# Substitutions in an antibody Fv against a Bradyrhizobium DUF4142 protein

The target is a DUF4142 domain-containing protein from Bradyrhizobium: MDRAMHVQHLEEAERHIAQGEGHIVEQEDRIANLARDGHDTTEARKLLDNFYATQMLHIQHRDRIREELEQ

The starting Fv, with heavy (HC) and light (LC) chains each numbered sequentially: VH: EVQLVQSGAEVKKPGASVKVSCKASGYGVTRGDWHWVRQAPGQGLEWIGGINPKDGETYYRRKFQGRVTMTADTSTSTVYMELSSLRSEDTAVYYCARVYHFLSTGIKVFIIWGQGTLVTVSS VL: DVQVTQSPSSLSASVGDRVTITCRSSQSLINDYGHNALSWYLHKPGKAPQLLIYDASTRAIGVPDRFSGSGSGTDFTLTISSLQPEDFATYYCLQDLDNVFTFGQGTKVEIK

Computed backbone of the complex, before any changes:
């Protein structure tokens, strides 16, 4: 197995996790602003839940790569 | 790197207190709830409590009410758990973890975990 | 207080076996949204717990389809349709009703 390729994949996975947290933070702020202005938040909350589900995938993927590198 | 980094192992005498820290790496601590779970030798996982670092709201398992205090320092992205009146049965690995709260379903899941902190209470 | 009880506490199995683990709650785990506040985790020594199933039957993204969850209300089941070498671990159910969490006692799945 090519170790250099696994390290590159780990770095990509860490970037995806960081981007996912950024999306979550932005969406939480958007929901707070909608609620403050008296707007409906239903669709915005569904999108946040999707960001959570996607983030779970990124974390599991990163952890799988870490395990392969640690043998 | 996104991770939770906990303080190092502690050895304490019965009756003492221990304070364990959990620092978020790569993100601030102000988002979502942070929780503490422990595992004593040969035992299963046990939830202790949690804190919302944004407003400081805490939730403790009844068993620990009166002995546990959780606090957050948003300026350092760190949460703390202090357990007092230690007994030998408090010997365990203590984990901090991040909980995601699905807002459309009310479901909560543990997703990101710290590395664990061994607390040994010697009789 | 919500109590959750797993059975069995341990079992021995071979690669390829079908494994069934149950979790029973002292009260209904259907939350105010109409969803089941029950999840399943896999835990190996030295590793963080891994989410397998949430909302009783929803497989977390990336979890192999040999893992399935079923049940509602008070009685829940985790099934592994064909046990693999990496599946030897301790399994926990977890209730998340309200602001309180309760783990089951755990089920250790060991190689026969």
């Amino acid at each position: 197995m090519d170790r250099a390729m696994h390290v590159q994949h780990l770095e990509e996975a860490e970037r995806h996790i960081a981007q996912g947290e950024g999306h979550i933070v932005e969406q939480e702020d958007r929901i707070a602003n909608l609620a403050r202005d008296g707007h409906d938040t239903t669709e915005a909350r569904k999108l946040l839940d999707n960001f959570y589900a996607t983030q779970m995938l990124h974390i599991q993927h990163r952890d799988r790569i870490r395990e392969e590198l640690e043998q | 790197e996104v991770q939770l980094v906990q303080s190092g192992a502690e050895v304490k005498k019965p009756g003492a207190s221990v304070k364990v820290s959990c620092k978020a790496s790569g993100y601030g601590v102000t988002r979502g709830d942070w929780h503490w779970v422990r595992q004593a030798p040969g035992q299963g996982l046990e939830w202790i409590g949690g804190i919302n670092p944004k407003d400081g709201e805490t939730y403790y398992r009844r068993k620990f009410q009166g002995r546990v205090t959780m606090t957050a320092d948003t300026s350092t992205s760190t949460v703390y758990m202090e357990l007092s009146s230690l007994r030998s049965e408090d010997t365990a690995v203590y984990y901090c973890a991040r909980v995601y709260h699905f807002l459309s379903t009310g479901i909560k899941v543990f997703i990101i975990w710290g590395q664990g902190t061994l607390v040994t209470v010697s009789s | 207080d919500v109590q959750v009880t797993q059975s069995p506490s341990s079992l021995s199995a071979s690669v390829g076996d079908r494994v069934t683990i149950t979790c029973r709650s002292s009260q209904s785990l259907i939350n105010d949204y109409g969803h089941n506040a029950l999840s399943w985790y896999l835990h190996k020594p030295g590793k963080a717990p891994q989410l397998l199933i949430y909302d009783a039957s929803t497989r977390a993204i990336g979890v192999p389809d040999r893992f399935s969850g079923s049940g509602s209300g008070t009685d829940f089941t985790l099934t592994i349709s064909s046990l693999q070498p990496e599946d030897f671990a301790t399994y926990y159910c977890l209730q998340d009703l309200d602001n309180v969490f309760t783990f089951g006692q755990g089920t250790k799945v060991e190689i026969k």

All structures and binding effects here are computed predictions, and none has been measured.

## HC loops and LC CDR-L2

The first variant is HC Y27K, replacing a CDR-H1 tyrosine that lies against target Ala18 and Glu21. Judged against the starting template, its predicted hold on the target is neither firmer nor looser. Lys27 makes no lasting contact, so the ring's packing seems dispensable here. The template keeps Tyr27.

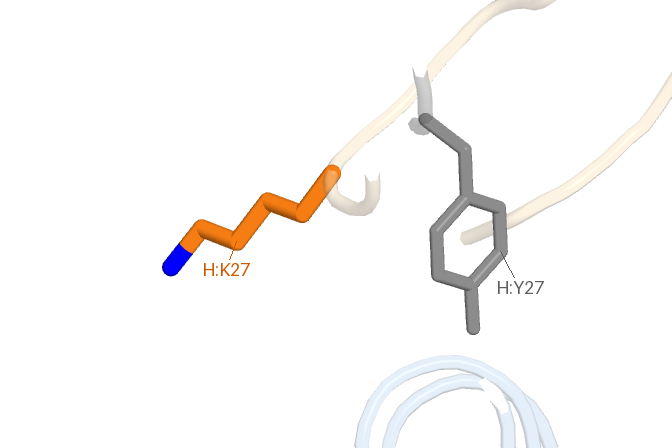
HC Y27K, with the old side chain gray and the new one orange; target residues, blue in the close-ups, are too distant to appear here. The close-ups each come from a single predicted structure, whose polar contacts are dashed; the text counts only contacts that most of the models share.

HC I111E puts an acid in CDR-H3 where isoleucine rests on target Met56 and Ile59. One would expect this variant to bind more weakly than the template. It has no reliable modelled pose, so the cost of burying a charge against nonpolar side chains is only a plausible explanation.

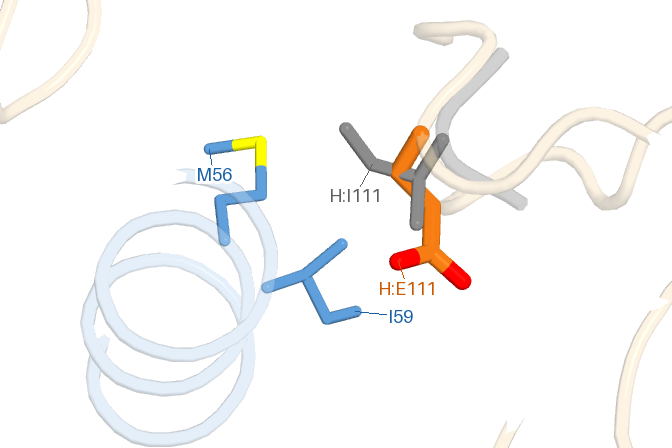
HC I111E with target Met56 and Ile59.

HC Y100S/LC I61L changes both chains. HC Tyr100 hydrogen-bonds to target Glu21 and contacts Tyr52 and Gln55, while LC Ile61 in CDR-L2 covers target Ala53 and Leu57. Following these substitutions, predicted binding is weaker. The pose is too uncertain to interpret, and neither change can be singled out.

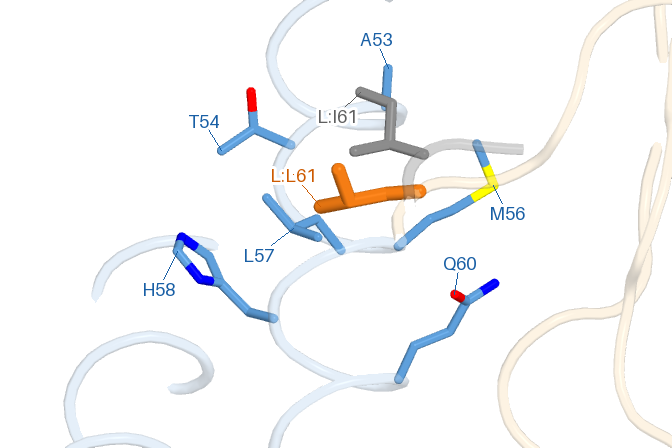
LC I61L, overlaid on the template's pose, with target residues including Ala53 and Leu57.

LC A60V enlarges a CDR-L2 alanine that only grazes target Gln60. Judged against the template, its predicted hold is far firmer. Val60 reaches target Met56, as HC Tyr100 now does too, probably enclosing the methionine in a better hydrophobic pocket. This variant becomes the template.

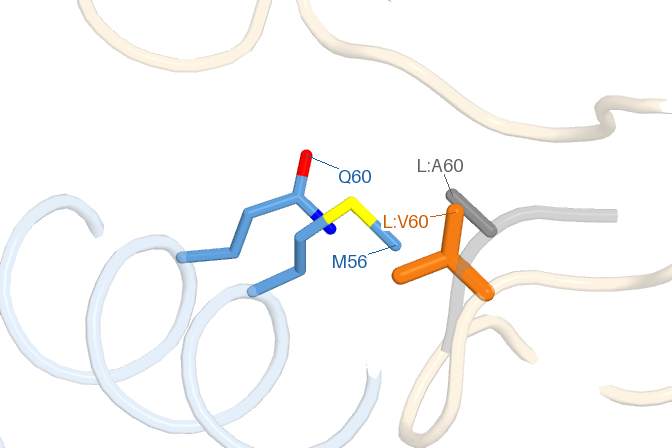
LC A60V with target Met56 and Gln60.

## CDR-H3 along the target's Arg45 to Met56 stretch

HC T105H replaces a threonine in marginal contact with target Asp49. One would expect the variant to bind more weakly than the template. His105 is just as peripheral, but HC Phe102 loses target Asp49 and HC Tyr100 shifts from target Met56 to Ile24. The larger side chain may unsettle the loop.

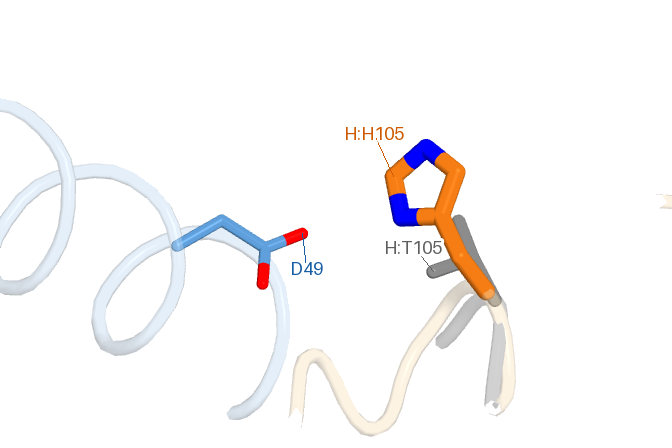
HC T105H beside target Asp49, with the template overlaid on the new pose.

HC Y100F/LC Y33D removes the hydroxyl from an HC ring lying on target Tyr52, Gln55 and Met56, and changes a CDR-L1 tyrosine with no persistent contact. Following the pair, the Fv is predicted to bind more weakly. HC Phe100 now meets target Ala53 and Met56, while LC Asp33 remains unengaged. Either substitution could be responsible.

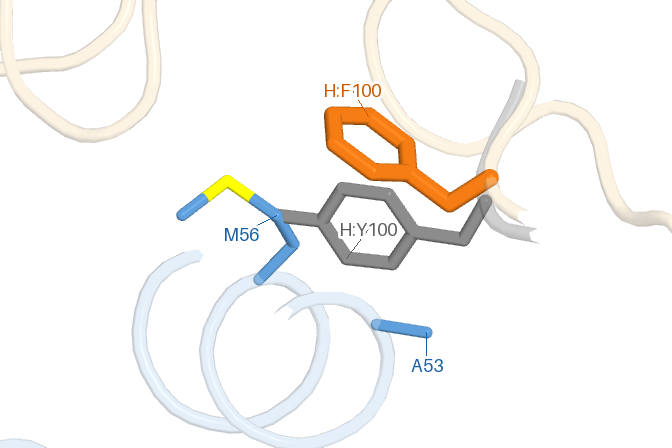
HC Y100F with target Ala53 and Met56, with the template overlaid on the new pose.

HC F102W enlarges the ring seated on target Asp49, Tyr52 and Met56. Relative to the template, its computed hold is looser. Trp102 keeps those partners and adds Ala53, but HC Tyr100 loses target Met56 and HC Arg31 loses its salt bridge to target Glu28. Fitting the indole may disturb the wider interface.

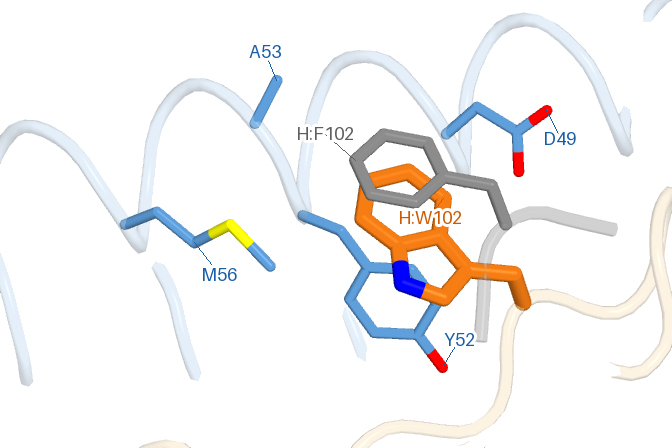
HC F102W among target Asp49, Tyr52, Ala53 and Met56.

HC T105E returns to the threonine that brushes target Asp49. One would expect this variant to bind far more weakly than the template. Glu105 brings a negative charge close to that aspartate, and repulsion is the likely cause. Neighbouring HC Leu103 and Ser104 also lose interactions with target Arg45 and Lys46.

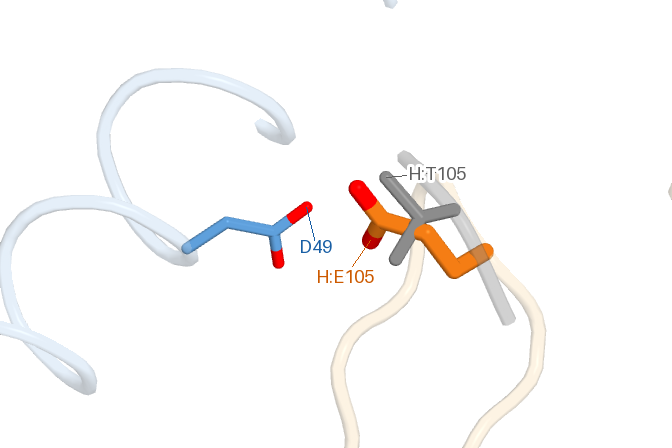
HC T105E beside target Asp49.

HC Y27F/S104G trims two side chains. Tyr27 touches target Glu21, while Ser104 contacts target Lys46 and hydrogen-bonds to Asp49 through both backbone and hydroxyl. Following these changes, modelled binding is weaker. Phe27 retains its contact, but Gly104 keeps only the backbone bond. That makes glycine the likelier culprit, although it is not tested alone.

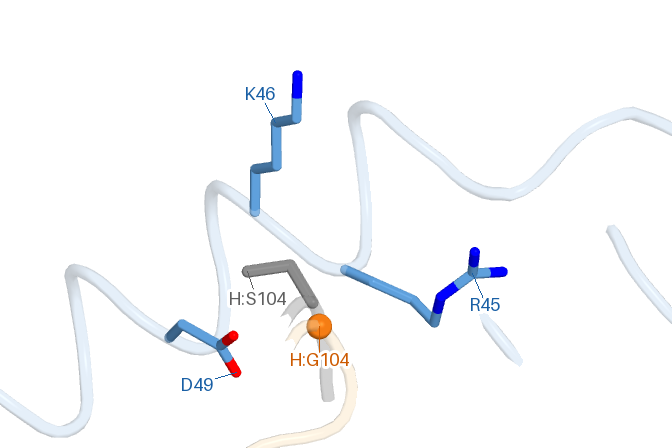
HC S104G with target Arg45, Lys46 and Asp49.

HC S104T adds a methyl group to the same serine beside target Lys46 and Asp49. Judged against the template, the predicted hold is firmer. Thr104 preserves the hydrogen bonding and adds packing against target Arg45 and Asp49, apparently filling space without giving up the hydroxyl. It joins LC Val60 in the template.

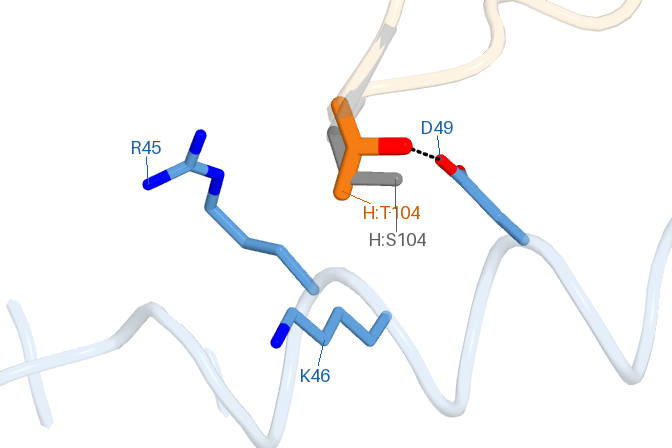
HC S104T with target Arg45, Lys46 and Asp49.

HC F102W is tried on this updated template, where Phe102 still sits on target Asp49, Tyr52 and Met56. One would expect far weaker binding. Tryptophan again adds target Ala53, while LC Lys47 loses its salt bridge to target Glu67. The distant losses differ between backgrounds, but both results suggest the ring is too large.

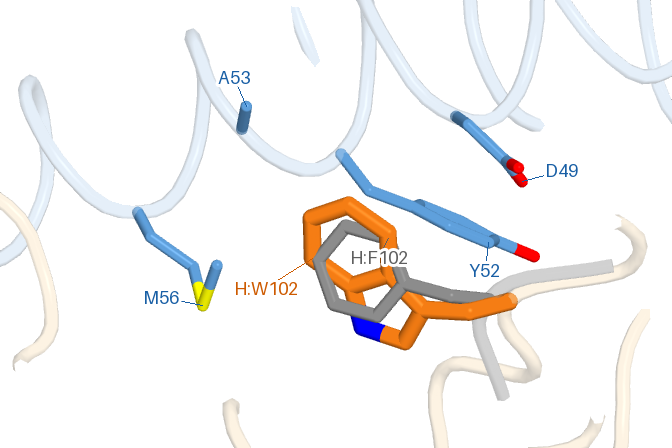
HC F102W with target Asp49, Tyr52, Ala53 and Met56.

## CDR-H1 and the nonpolar contacts of CDR-L2 and CDR-H3

HC R31K/LC V60L alters an HC arginine touching target Val25 and the LC valine on target Met56. Following both substitutions, the Fv is predicted to bind far more weakly. HC Lys31 gains a salt bridge to target Asp29 and LC Leu60 reaches target Gln60, yet LC Lys47 lets go of target Glu67. The local contacts do not explain so large a drop.

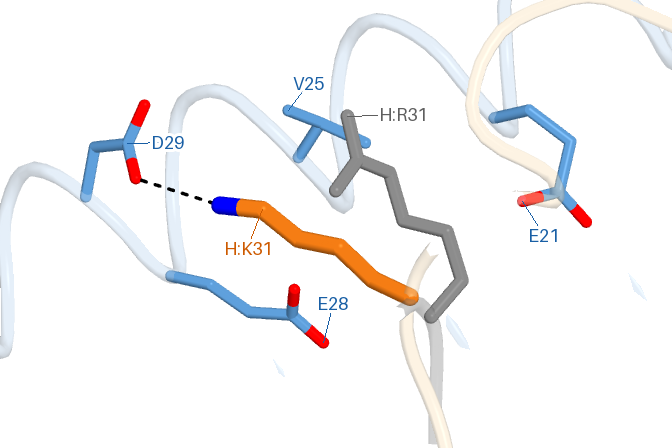
HC R31K with target Glu21, Val25, Glu28 and Asp29.

HC I112W replaces an isoleucine at the end of CDR-H3 that leans on target Ile59. Against the template, its modelled hold is looser. Trp112 adds contact with target Ile17 and a hydrogen bond to Glu21, but HC Val2 and LC Lys47 lose contacts. Its bulk may displace these framework residues from the target.

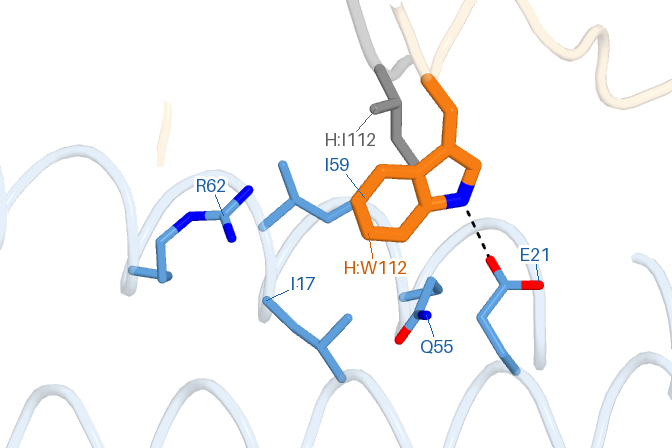
HC I112W with target residues including Ile17, Glu21 and Ile59.

HC Y27H/R31N changes CDR-H1, where Tyr27 now spans target Glu21, Gly22 and Val25, and HC Arg31 also meets that valine. One would expect this variant to bind far more weakly than the template. His27 keeps only target Glu21, Asn31 moves to target Glu28, and HC Val2 loses packing and a backbone hydrogen bond. Uncovering target Val25 may contribute, but the two effects cannot be separated.

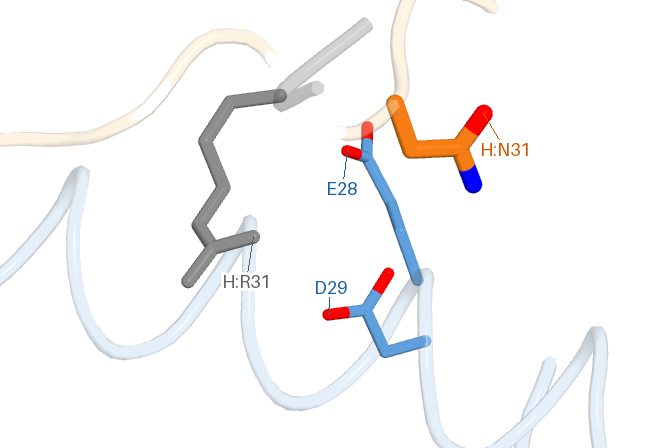
HC R31N with target Glu28 and Asp29, with the template overlaid on the new pose.

HC L103N replaces a leucine that lies against target Arg45 and Leu48 and makes a backbone hydrogen bond with Asp49. Following this substitution, computed binding is weaker. Asn103 hydrogen-bonds to target Arg45 and Asp49 but leaves Leu48, and HC Thr104 loses some packing. Polar bonds, which compete with water, probably cannot repay the lost hydrophobic contact.

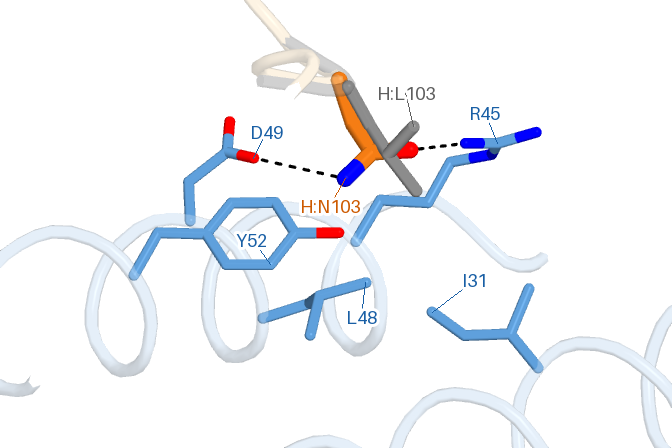
HC L103N with target residues including Arg45, Leu48 and Asp49.

## The base of CDR-H3

HC I111L swaps the isoleucine on target Met56 and Ile59 for its isomer. Judged against the template, the predicted hold is far looser. Leu111 touches only target Met56, and HC Val2, HC Arg31 and LC Lys47 each lose packing. Since size and hydrophobicity hardly change, the position of the branch probably matters.

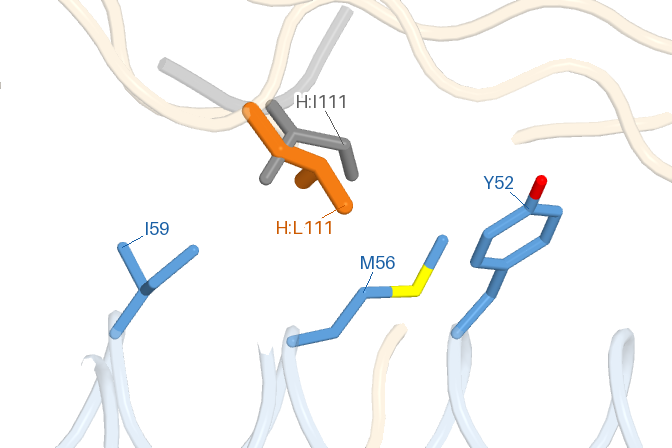
HC I111L with target Tyr52, Met56 and Ile59.

HC G28D/I111V replaces a CDR-H1 glycine with no stable contact and shortens that same isoleucine on target Met56 and Ile59. One would expect this variant to bind more tightly, and it becomes the template. Asp28 stays unengaged, while HC Arg31 gains a hydrogen bond to the backbone of target Val25. Val111 gives up target Ile59 just as leucine does, so that loss alone cannot explain leucine's result. Valine's beta branch, shared with isoleucine, may suit the site, though neither substitution can claim the gain alone.

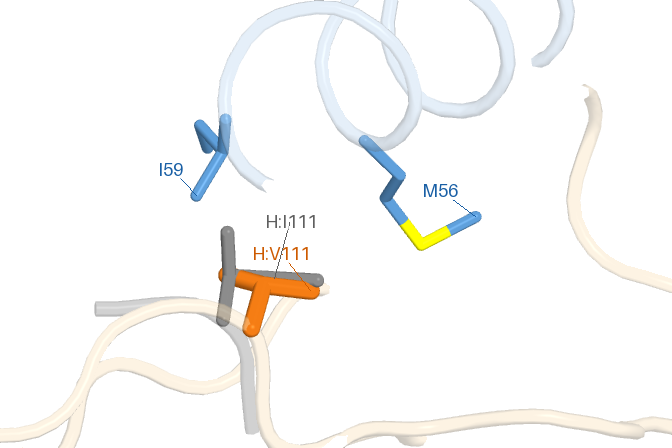
HC I111V with target Met56 and Ile59.

HC Y100F now comes alone, changing the tyrosine on target Tyr52, Gln55 and Met56. Following it, the Fv is predicted to bind about as strongly as before. Phe100 keeps the same partners, so the hydroxyl seems unnecessary. This casts suspicion on LC Y33D in the earlier pair, although the templates differ. Tyr100 stays.

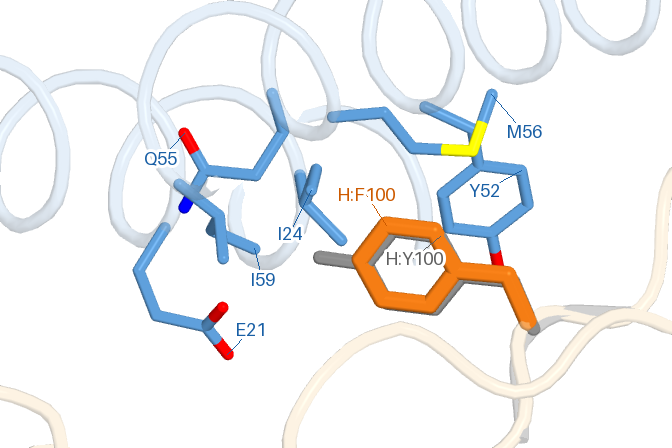
HC Y100F with target residues including Tyr52, Gln55 and Met56.

## The whole interface

The best design carries HC G28D/S104T/I111V and LC A60V, and is predicted to bind far more tightly than the start: VH: EVQLVQSGAEVKKPGASVKVSCKASGYDVTRGDWHWVRQAPGQGLEWIGGINPKDGETYYRRKFQGRVTMTADTSTSTVYMELSSLRSEDTAVYYCARVYHFLTTGIKVFVIWGQGTLVTVSS VL: DVQVTQSPSSLSASVGDRVTITCRSSQSLINDYGHNALSWYLHKPGKAPQLLIYDASTRVIGVPDRFSGSGSGTDFTLTISSLQPEDFATYYCLQDLDNVFTFGQGTKVEIK

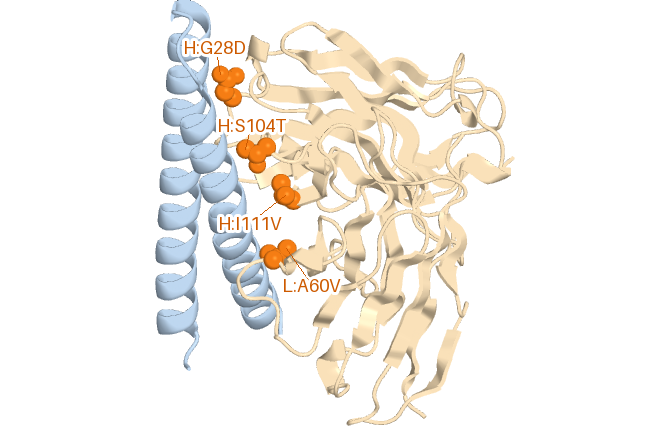
The final complex, with the target pale blue, the binder pale orange and side chains that differ from the start as orange spheres.

The predictions favor a close hydrophobic fit around target Met56: valine at LC 60, tyrosine or phenylalanine at HC 100, phenylalanine at HC 102 and a nonpolar beta-branched residue at HC 111. Nearby, HC Ile112 covers target Ile59.

Around target Arg45 to Asp49, they favor leucine at HC 103 for packing and threonine at HC 104 for packing plus hydrogen bonding. HC Arg31, which pairs with target Glu28 and Asp29 in the final model, looks worth keeping, though it is only ever changed alongside another residue.

They argue against acids at HC 105 or 111, histidine at HC 105, asparagine at HC 103, leucine at HC 111 and tryptophan at HC 102 or 112. On this helical surface, small additions that preserve existing interactions fare better in the predictions than bulky ones that gain contacts at the expense of others.